Biochemist: Which surface of the target does this minibinder cover?

Structural biologist: The target is a DUF1330 domain-containing protein from Alphaproteobacteria. The binder covers one face of a helix and the neighbouring strands, a largely nonpolar patch with charged residues at its rim. Every structure and binding change here is a computational prediction rather than an experimental observation.

Biochemist: The target sequence is MSTSPERQGAVAERIEKLIAAYGEGEGRPSRAQWQALAALPEEAPVTLLNFFKFRAEARYGTGSGEAPCTGAEAFSRYAAVSAPALERAGGHFKLLAPFGGSFIGADEDWDFVAAGSYPGRNAVLALFEDEDYRRCYVHRVAACERQKVFFCPA

The starting binder is SAEKVRAFFNYFQRVLREYLESGGEVPITDEQLERLERQAEEMRDDPKIEEMFQGLINTLRELRD

Here is the predicted structure of the unmutated complex.
Amino acid sequence: MSTSPERQGAVAERIEKLIAAYGEGEGRPSRAQWQALAALPEEAPVTLLNFFKFRAEARYGTGSGEAPCTGAEAFSRYAAVSAPALERAGGHFKLLAPFGGSFIGADEDWDFVAAGSYPGRNAVLALFEDEDYRRCYVHRVAACERQKVFFCPA
Amino acid sequence: SAEKVRAFFNYFQRVLREYLESGGEVPITDEQLERLERQAEEMRDDPKIEEMFQGLINTLRELRD
């Protein structure tokens, strides 16, 4: 399970294209976060653990053309497109649940939890490269006051 | 309630996939929408999740119209 120099260069190029398309921060991975994902062994399964806090009112950029809506409604616009896109990339959901609360540690305030399982880090790249996914991602950003996404090799 | 959320998404995705892959030849039926509505109502104690589900149902209505 080694990654050749040619494959390392190809992944780096894909990441630069993704950064150009999505930007960094505010609900989008940073360059360092992309690089951490890419450092996983190519064929190791990966799970992304997503925690979402919805805005009361969605926040789209000026001139977006989107009608006013709640954060939950904006998130639904993203989910309607992203769920099929996740399947096309080879992923499946391990968990979809309301947030129930903090059991240990400081109290946290979330609304929705999703865990997506992927056969490898390249499937995560393929998801973000999906044109429907890319176009709908603005709804996820507009919907969320906060989000955290962790990945686990498994 | 994680079971209820998963059940909703599984059925929603099936309905949507069949419609999209058929190019609209397999219709989205009133019975399917009513089932999704009943599932969304089961989340009434979690209003933000119920609202997200209603938004997903509305996307199906808009595709049909």
């Amino acid at each position: 399970m080694s990654t050749s120099p040619e494959r390392q260069g190809a992944v780096a190029e894909r990441i630069e294209k993704l950064i150009a398309a999505y930007g960094e921060g505010e609900g989008r991975p940073s360059r360092a976060q992309w690089q951490a994902l890419a450092a996983l062994p190519e064929e190791a399964p990966v799970t992304l653990l997503n925690f979402f806090k919805f805005r009361a009112e969605a926040r789209y950029g000026t001139g977006s053309g989107e009608a006013p809506c709640t954060g939950a409604e904006a998130f639904s616009r993203y989910a309607a497109v992203s769920a099929p896109a996740l399947e096309r990339a080879g992923g499946h959901f391990k968990l979809l649940a309301p947030f129930g609360g903090s059991f240990i540690g400081a109290d946290e305030d979330w609304d929705f939890v999703a865990a997506g399982s992927y056969p490898g880090r390249n499937a995560v790249l393929a998801l973000f490269e999906d044109e429907d996914y890319r176009r709908c991602y603005v709804h996820r950003v507009a919907a969320c006051e906060r989000q955290k996404v962790f990945f686990c090799p498994a | 309630s994680a079971e209820k959320v998963r059940a909703f998404f599984n059925y929603f995705q099936r309905v949507l996939r069949e419609y999209l892959e058929s190019g609209g030849e397999v219709p989205i039926t009133d019975e399917q929408l009513e089932r999704l509505e009943r599932q969304a109502e089961e989340m009434r104690d979690d209003p933000k999740i119920e609202e997200m589900f209603q938004g997903l149902i509305n996307t199906l209505r808009e595709l049909r119209d």

How do they fit together?

Structural biologist: The binder's first helix lies against the target's Leu96, Ala97 and Pro98 and reaches across to Ala80, Ala83 and Glu87. Its third helix meets the target's Phe75, Ser76, Asp111 and Phe112. Each mutant is built on and compared with the baseline, the best design so far.

Biochemist: What happens with S1N and M52S together?

Structural biologist: This mutant is a far poorer predicted binder, with no reliable bound structure. In the baseline, Ser1 at the binder's tip only grazes the target's Pro98, whereas Met52 in the third helix nestles against the target's Phe75, Ser76 and Phe112. Losing that long nonpolar side chain is the likelier cause, though neither mutation is tested alone.

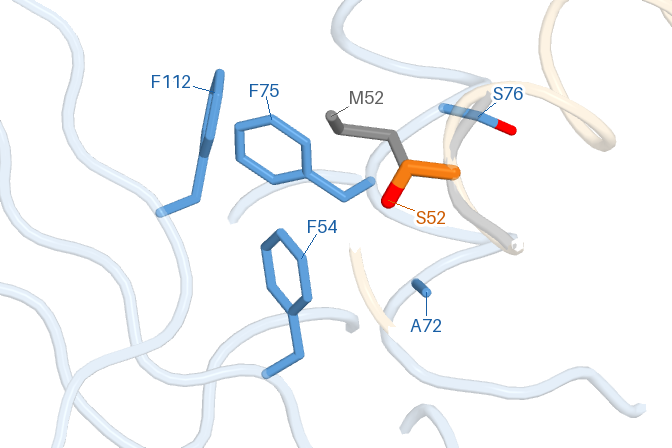
M52S laid onto the earlier design's pose, with the old side chain gray, the new one orange and target residues, including Phe75, Ser76 and Phe112, blue. Throughout, dashed lines are the polar contacts of just the one model drawn; the text counts only contacts that most of the models share.

Biochemist: And R6M, in the first helix?

Structural biologist: It is predicted to bind more tightly and becomes the baseline. Arg6 only brushes the target's Phe93, Lys94 and Leu96, while Met6 settles against Leu95 and Leu96. An uncharged side chain probably suits this greasy strand better than a positive one near Lys94. The gain comes even though the binder's Glu51 now sits near the target's like-charged Glu73.

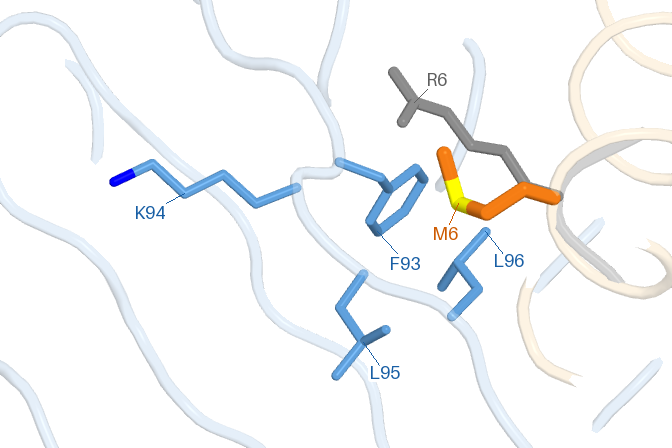
R6M beside the target's Phe93, Lys94, Leu95 and Leu96.

Biochemist: What about K48R, in the third helix?

Structural biologist: That is expected to hurt. Both side chains form a salt bridge with the target's Asp111 and lie near its positive Lys53, but arginine gives up lysine's contact with the target's Phe54. Its broad tip may fit less well here. The binder's Gln13 also loses a hydrogen bond to the backbone of the target's Ala83.

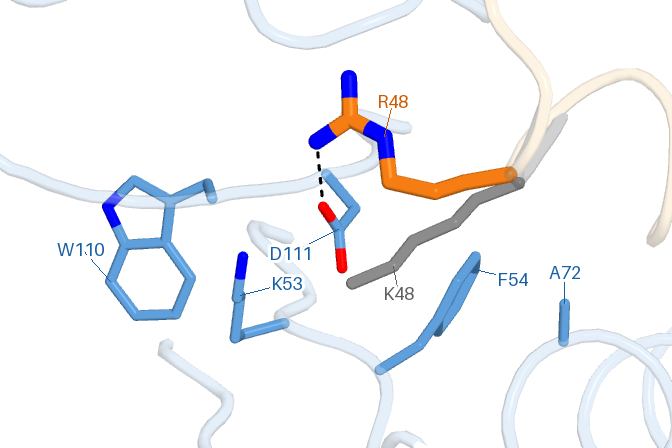
K48R with the target's Lys53, Phe54 and Asp111.

Biochemist: How does G55S fare, further along that helix?

Structural biologist: The mutant is predicted to bind more weakly. Gly55 skims the target's Ser76, and serine adds a contact with the target's Glu73. An extra contact need not help: the helices may approach too closely here to accommodate a side chain comfortably.

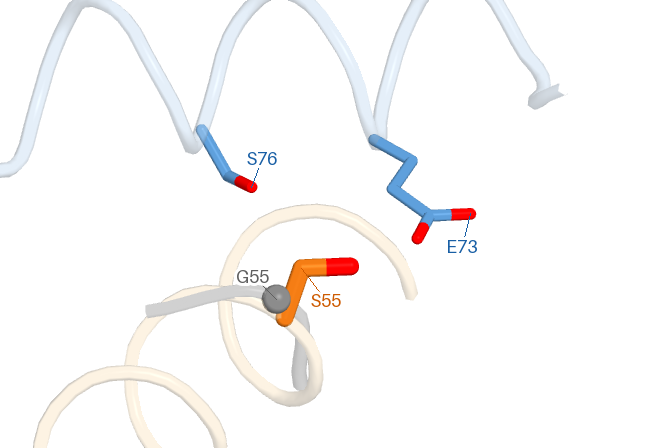
G55S next to the target's Glu73 and Ser76.

Biochemist: What does L20K do, late in the first helix?

Structural biologist: It is predicted to boost binding, so Lys20 joins Met6 in the baseline. Neither leucine nor lysine makes lasting contact with the target. Elsewhere, the binder's Phe9 gains contact with the target's Ala79, while its Leu16 eases away from the target's Pro84. Lysine generally suits an exposed helix surface, but the contacts do not clearly explain the gain.

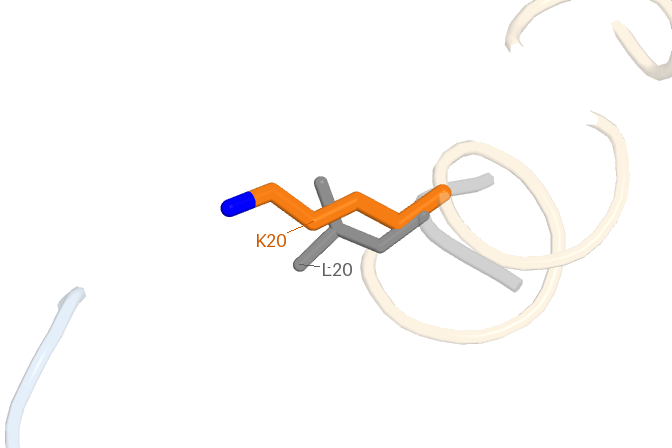
L20K, with no target residue close enough to be drawn.

Biochemist: And L16Y, a turn earlier?

Structural biologist: Tyrosine makes it a poorer predicted binder. Leu16 lightly touches the target's Ala80 and Pro84, and Tyr16 rests more fully on Pro84. Aromatic rings often sit well on proline, so the contact itself does not account for the loss. The ring may simply be too bulky for this spot.

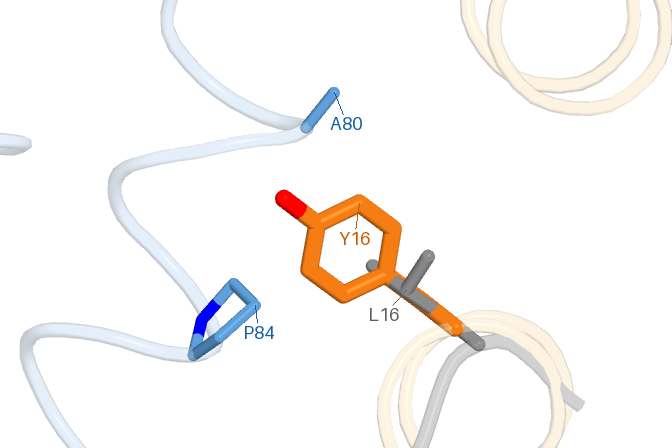
L16Y near the target's Ala80 and Pro84.

Biochemist: What comes of T59I, in the third helix?

Structural biologist: It is predicted to be tolerated without any gain, so Thr59 stays. Both of these branched side chains lean on the target's Ala80, which suggests that threonine's hydroxyl is dispensable and that extra hydrocarbon adds little.

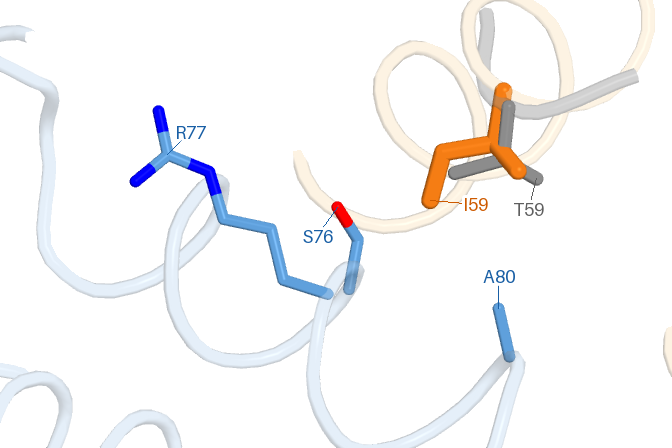
T59I with the target's Ser76, Arg77 and Ala80.

Biochemist: Back at position 16, what about L16I?

Structural biologist: Predicted binding is essentially unchanged, and leucine is kept. Isoleucine firms up the light contact with the target's Pro84, as tyrosine does, but without the penalty. That fits the idea that size matters more here than closer contact with the proline.

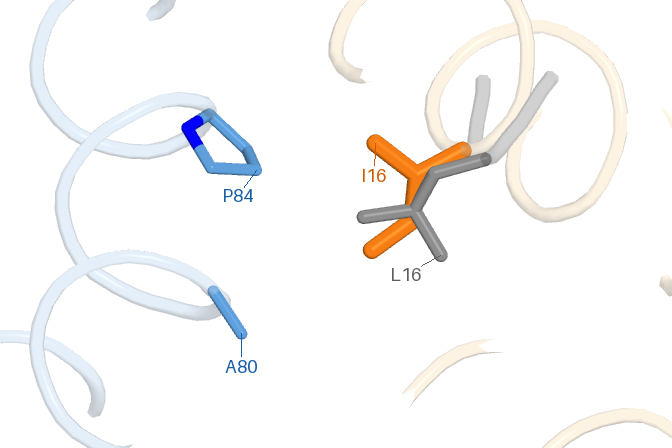
L16I alongside the target's Ala80 and Pro84.

Biochemist: And V5A, early in the first helix?

Structural biologist: It is expected neither to help nor to hurt, so Val5 remains. Valine touches the target's Leu96, Ala97 and Pro98, while alanine keeps only Leu96. The binder's Phe9 loses contact with the target's Ala79 and Phe112, but its Leu16, Met43 and Met52 pick up the target's Pro84, Pro98 and Phe54, respectively. These shifts may offset one another.

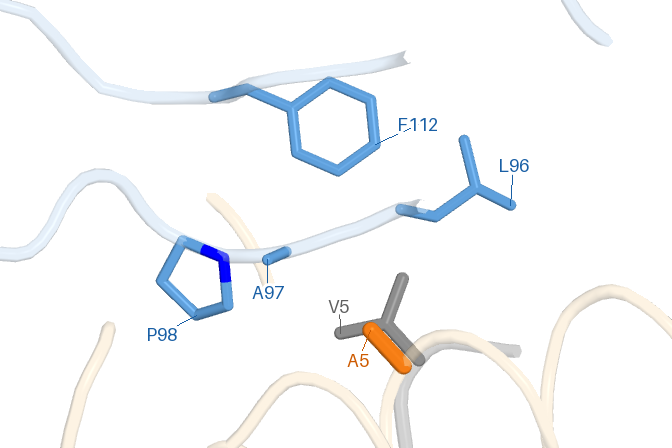
V5A by the target's Leu96, Ala97, Pro98 and Phe112.

Biochemist: What about I49Y with M52L, both in the third helix?

Structural biologist: The pair is predicted to be severely damaging, and no dependable binding arrangement emerges. In the baseline, Ile49 fits against the target's Pro98 and Phe112, and Met52 against its Phe75, Ser76 and Phe112. Tyrosine adds bulk, and leucine replaces a flexible chain with a branched one. Either could spoil the fit, and their effects cannot be separated.

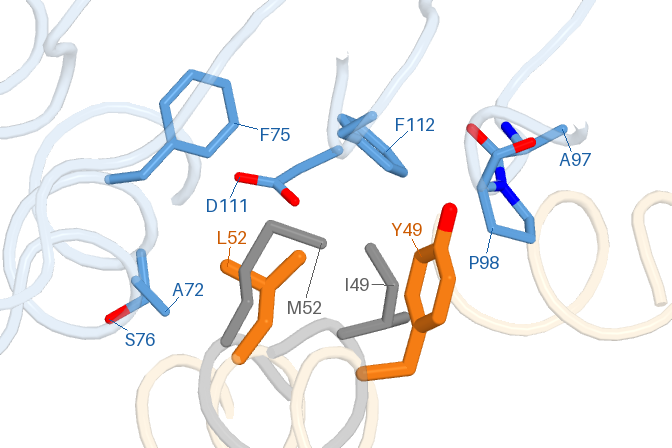
I49Y and M52L among the target's Phe75, Ser76, Pro98 and Phe112.

Biochemist: How about E51D, between those positions?

Structural biologist: It is an equally good predicted binder, and the baseline stands. The shorter aspartate lies less closely against the target's Thr70, yet keeps glutamate's hydrogen bond to it and the contact with the target's Ala72. Either acid appears able to serve this edge.

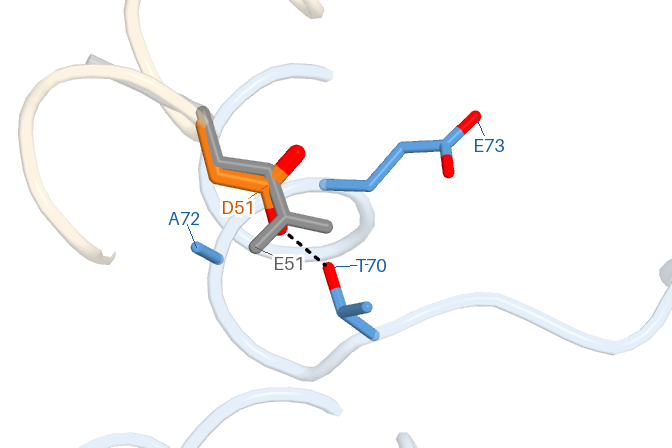
E51D near the target's Thr70, Ala72 and Glu73.

Biochemist: What does D46R do, in the loop before the third helix?

Structural biologist: Predicted binding stays about level, so it is not adopted. Arginine rests against the target's Pro98, as aspartate does, and adds a hydrogen bond to the backbone of the target's Phe99. Such a bond may gain little where water can provide the same thing.

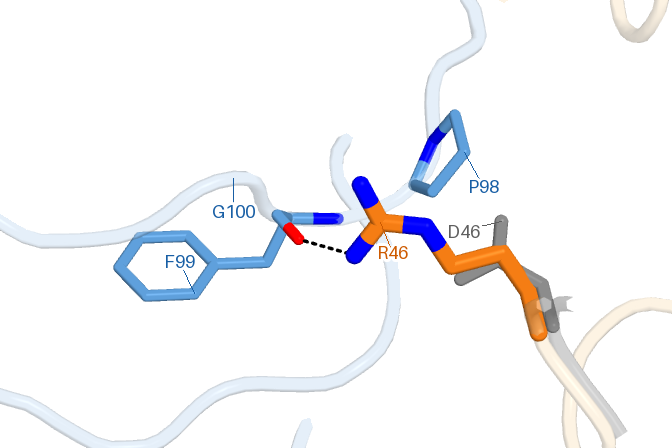
D46R beside the target's Pro98, Phe99 and Gly100.

Biochemist: And D46I?

Structural biologist: That too is predicted to be neutral, leaving the baseline as it is. Isoleucine takes over the same contact with the target's Pro98. Since acidic, basic and nonpolar side chains perform alike, this position seems undemanding.

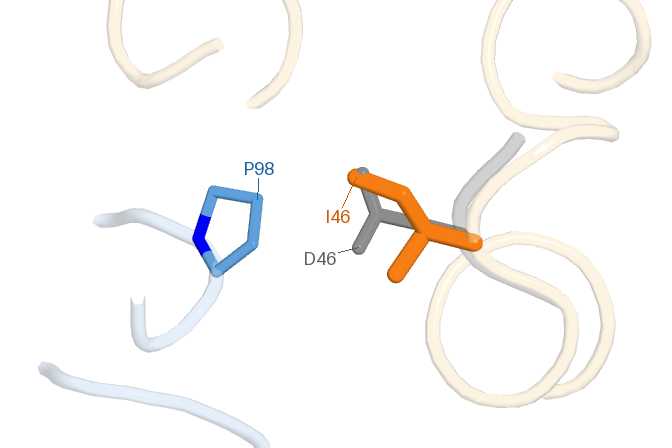
D46I with the target's Pro98.

Biochemist: Returning to position 5, what about V5W?

Structural biologist: It is predicted to diminish binding sharply. Tryptophan keeps valine's contacts with the target's Leu96, Ala97 and Pro98 and also reaches Phe112. However, the binder's Lys48 no longer lies snugly against the target's Phe54 and Asp111, and its Ile49 leaves the target's Pro98. The large ring probably wedges the third helix away, which would explain why shrinking this residue is easier than enlarging it.

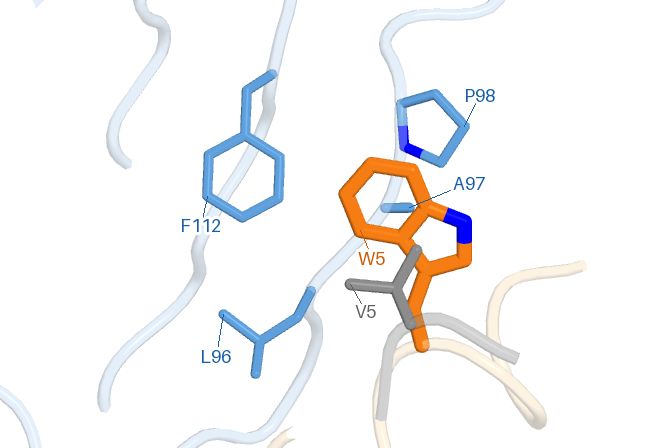
V5W against the target's Leu96, Ala97, Pro98 and Phe112.

Biochemist: What happens when D46H is combined with L56M?

Structural biologist: Together they are predicted to be advantageous, and both enter the baseline. His46 keeps the loop's contact with the target's Pro98, and Met56, in the third helix, covers the target's Ser76, Ala79 and Ala80 as leucine did. The binder's Phe9 gains the target's Ala83, while its Val5 loses the target's Ala97. Flexible methionine might mould better to those small residues, but neither mutation is isolated, so the credit goes to the pair.

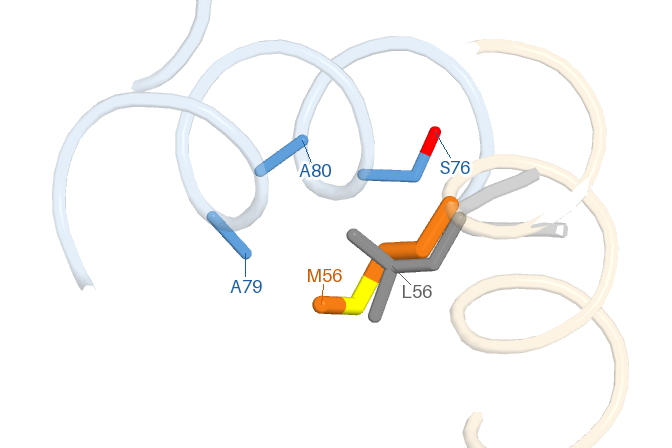
L56M over the target's Ser76, Ala79 and Ala80.

Biochemist: And A2S with M6G, in the first helix?

Structural biologist: The mutant is predicted to bind about as tightly as the baseline and is not kept. Met6, by now against the target's Phe93 and Leu96, gives way to a glycine that scarcely reaches Leu96. Ala2 only skirts that strand, whereas Ser2 hydrogen-bonds to the backbone of Leu96. The bond may compensate for lost packing, or the earlier predicted benefit of R6M may have come mostly from removing arginine.

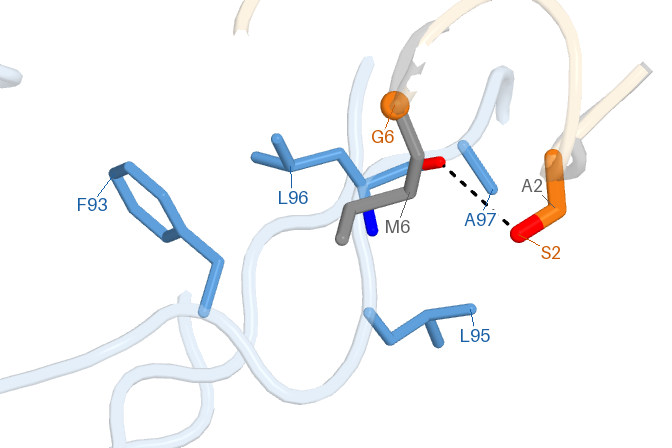
A2S and M6G along the target's Phe93, Leu95, Leu96 and Ala97.

Biochemist: What about M43L, in the second helix?

Structural biologist: No appreciable change in binding is predicted, so Met43 stays. Methionine lies against the target's Pro98, which leucine hardly reaches, while the binder's Val5 regains the target's Ala97. The methionine contact looks peripheral.

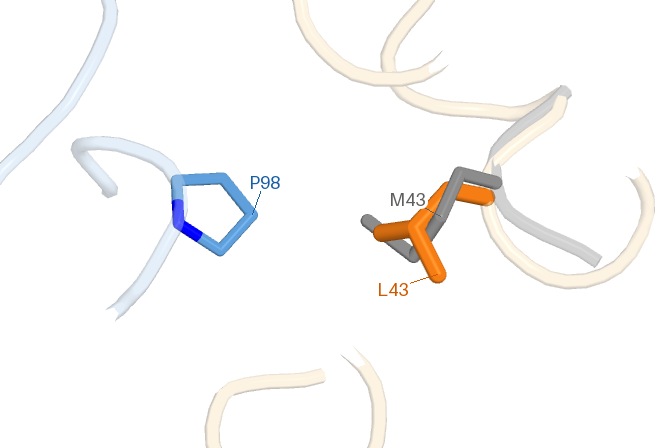
M43L near the target's Pro98.

Biochemist: How does G55T turn out?

Structural biologist: It is predicted to bind much more weakly. Where glycine just skims the target's Ser76, threonine presses against both Ser76 and Glu73, and the binder's Thr59 loses contact with the target's Ala80. Along with the milder setback from serine, this suggests that a growing side chain here pushes the helices apart.

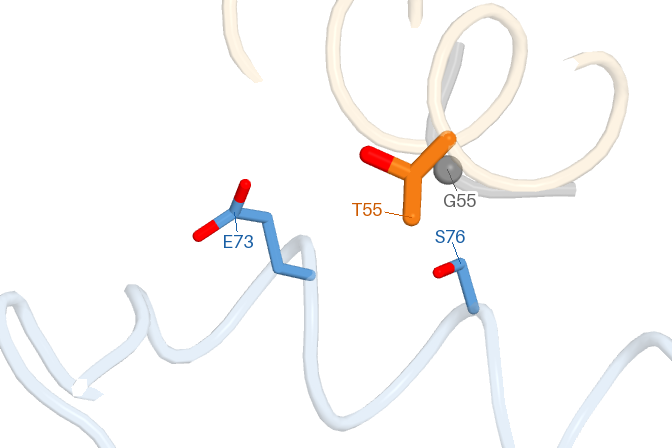
G55T beside the target's Glu73 and Ser76.

Biochemist: And K48N?

Structural biologist: It is predicted to be tolerated, with no advantage over lysine. Asparagine stays against the target's Phe54 and Asp111, trades the salt bridge for a hydrogen bond to Asp111, and removes the positive charge near the target's Lys53. Arginine kept the bridge but lost Phe54, so fit may matter more here than charge.

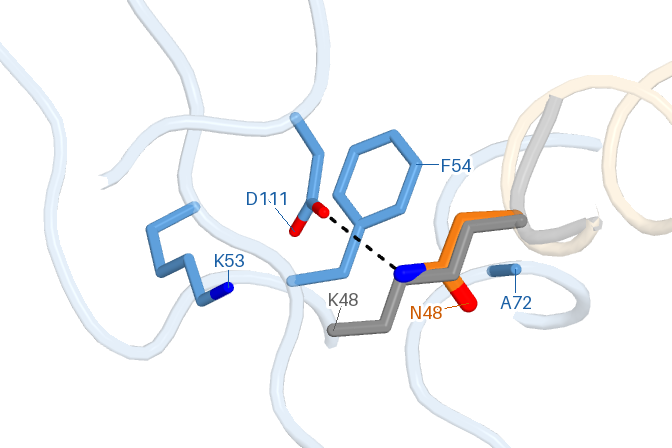
K48N among the target's Lys53, Phe54 and Asp111.

Biochemist: Which design comes out best overall?

Structural biologist: The one carrying R6M, L20K, D46H and L56M. It is a far better predicted binder than the start, and its interface is modelled with confidence.

Its sequence is SAEKVMAFFNYFQRVLREYKESGGEVPITDEQLERLERQAEEMRDHPKIEEMFQGMINTLRELRD

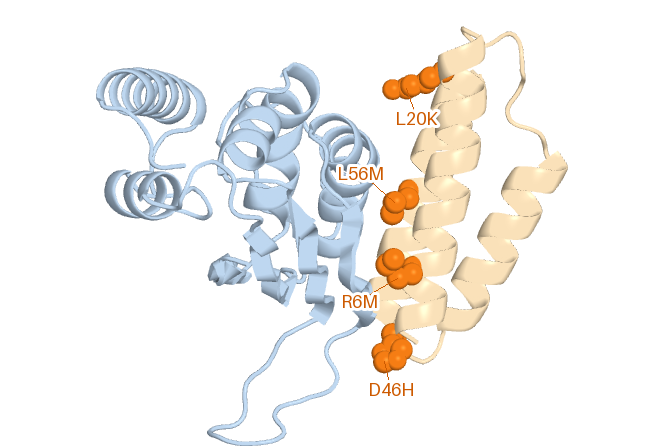
The whole final complex, with the target pale blue, the binder pale orange and the side chains that differ from the start as orange spheres.

Biochemist: So what does this target want from a binder?

Structural biologist: The predictions favor a close-fitting nonpolar centre. On the strands, the binder's Val5, Met6, Phe9 and Ile49 together cover the target's Phe93, Leu96, Pro98 and Phe112. On the helix, the binder's Phe9, Phe12, Met52 and Met56 cover the face from the target's Phe75 to Ala83. Position 5 does best with a small or modest side chain, 6 with an uncharged one, 16 with leucine or isoleucine, and 55 with glycine.

At the rim, the binder's Gln13 and Arg17 pair with the target's Glu87, though neither they nor the two phenylalanines are varied. The predictions accept either acid at binder position 51, facing the target's Thr70, and lysine or asparagine at 48, facing its Phe54 and Asp111. They prefer lysine to leucine at 20 and allow some freedom at 43, 46 and 59.

They argue against arginine at 6 or 48, large rings at 5 or 16, and serine or especially threonine at 55. Ile49 and Met52 are safest left alone, although that evidence comes only from double mutants. Throughout, the predictions favor side chains that fit the available space over those that merely add contacts.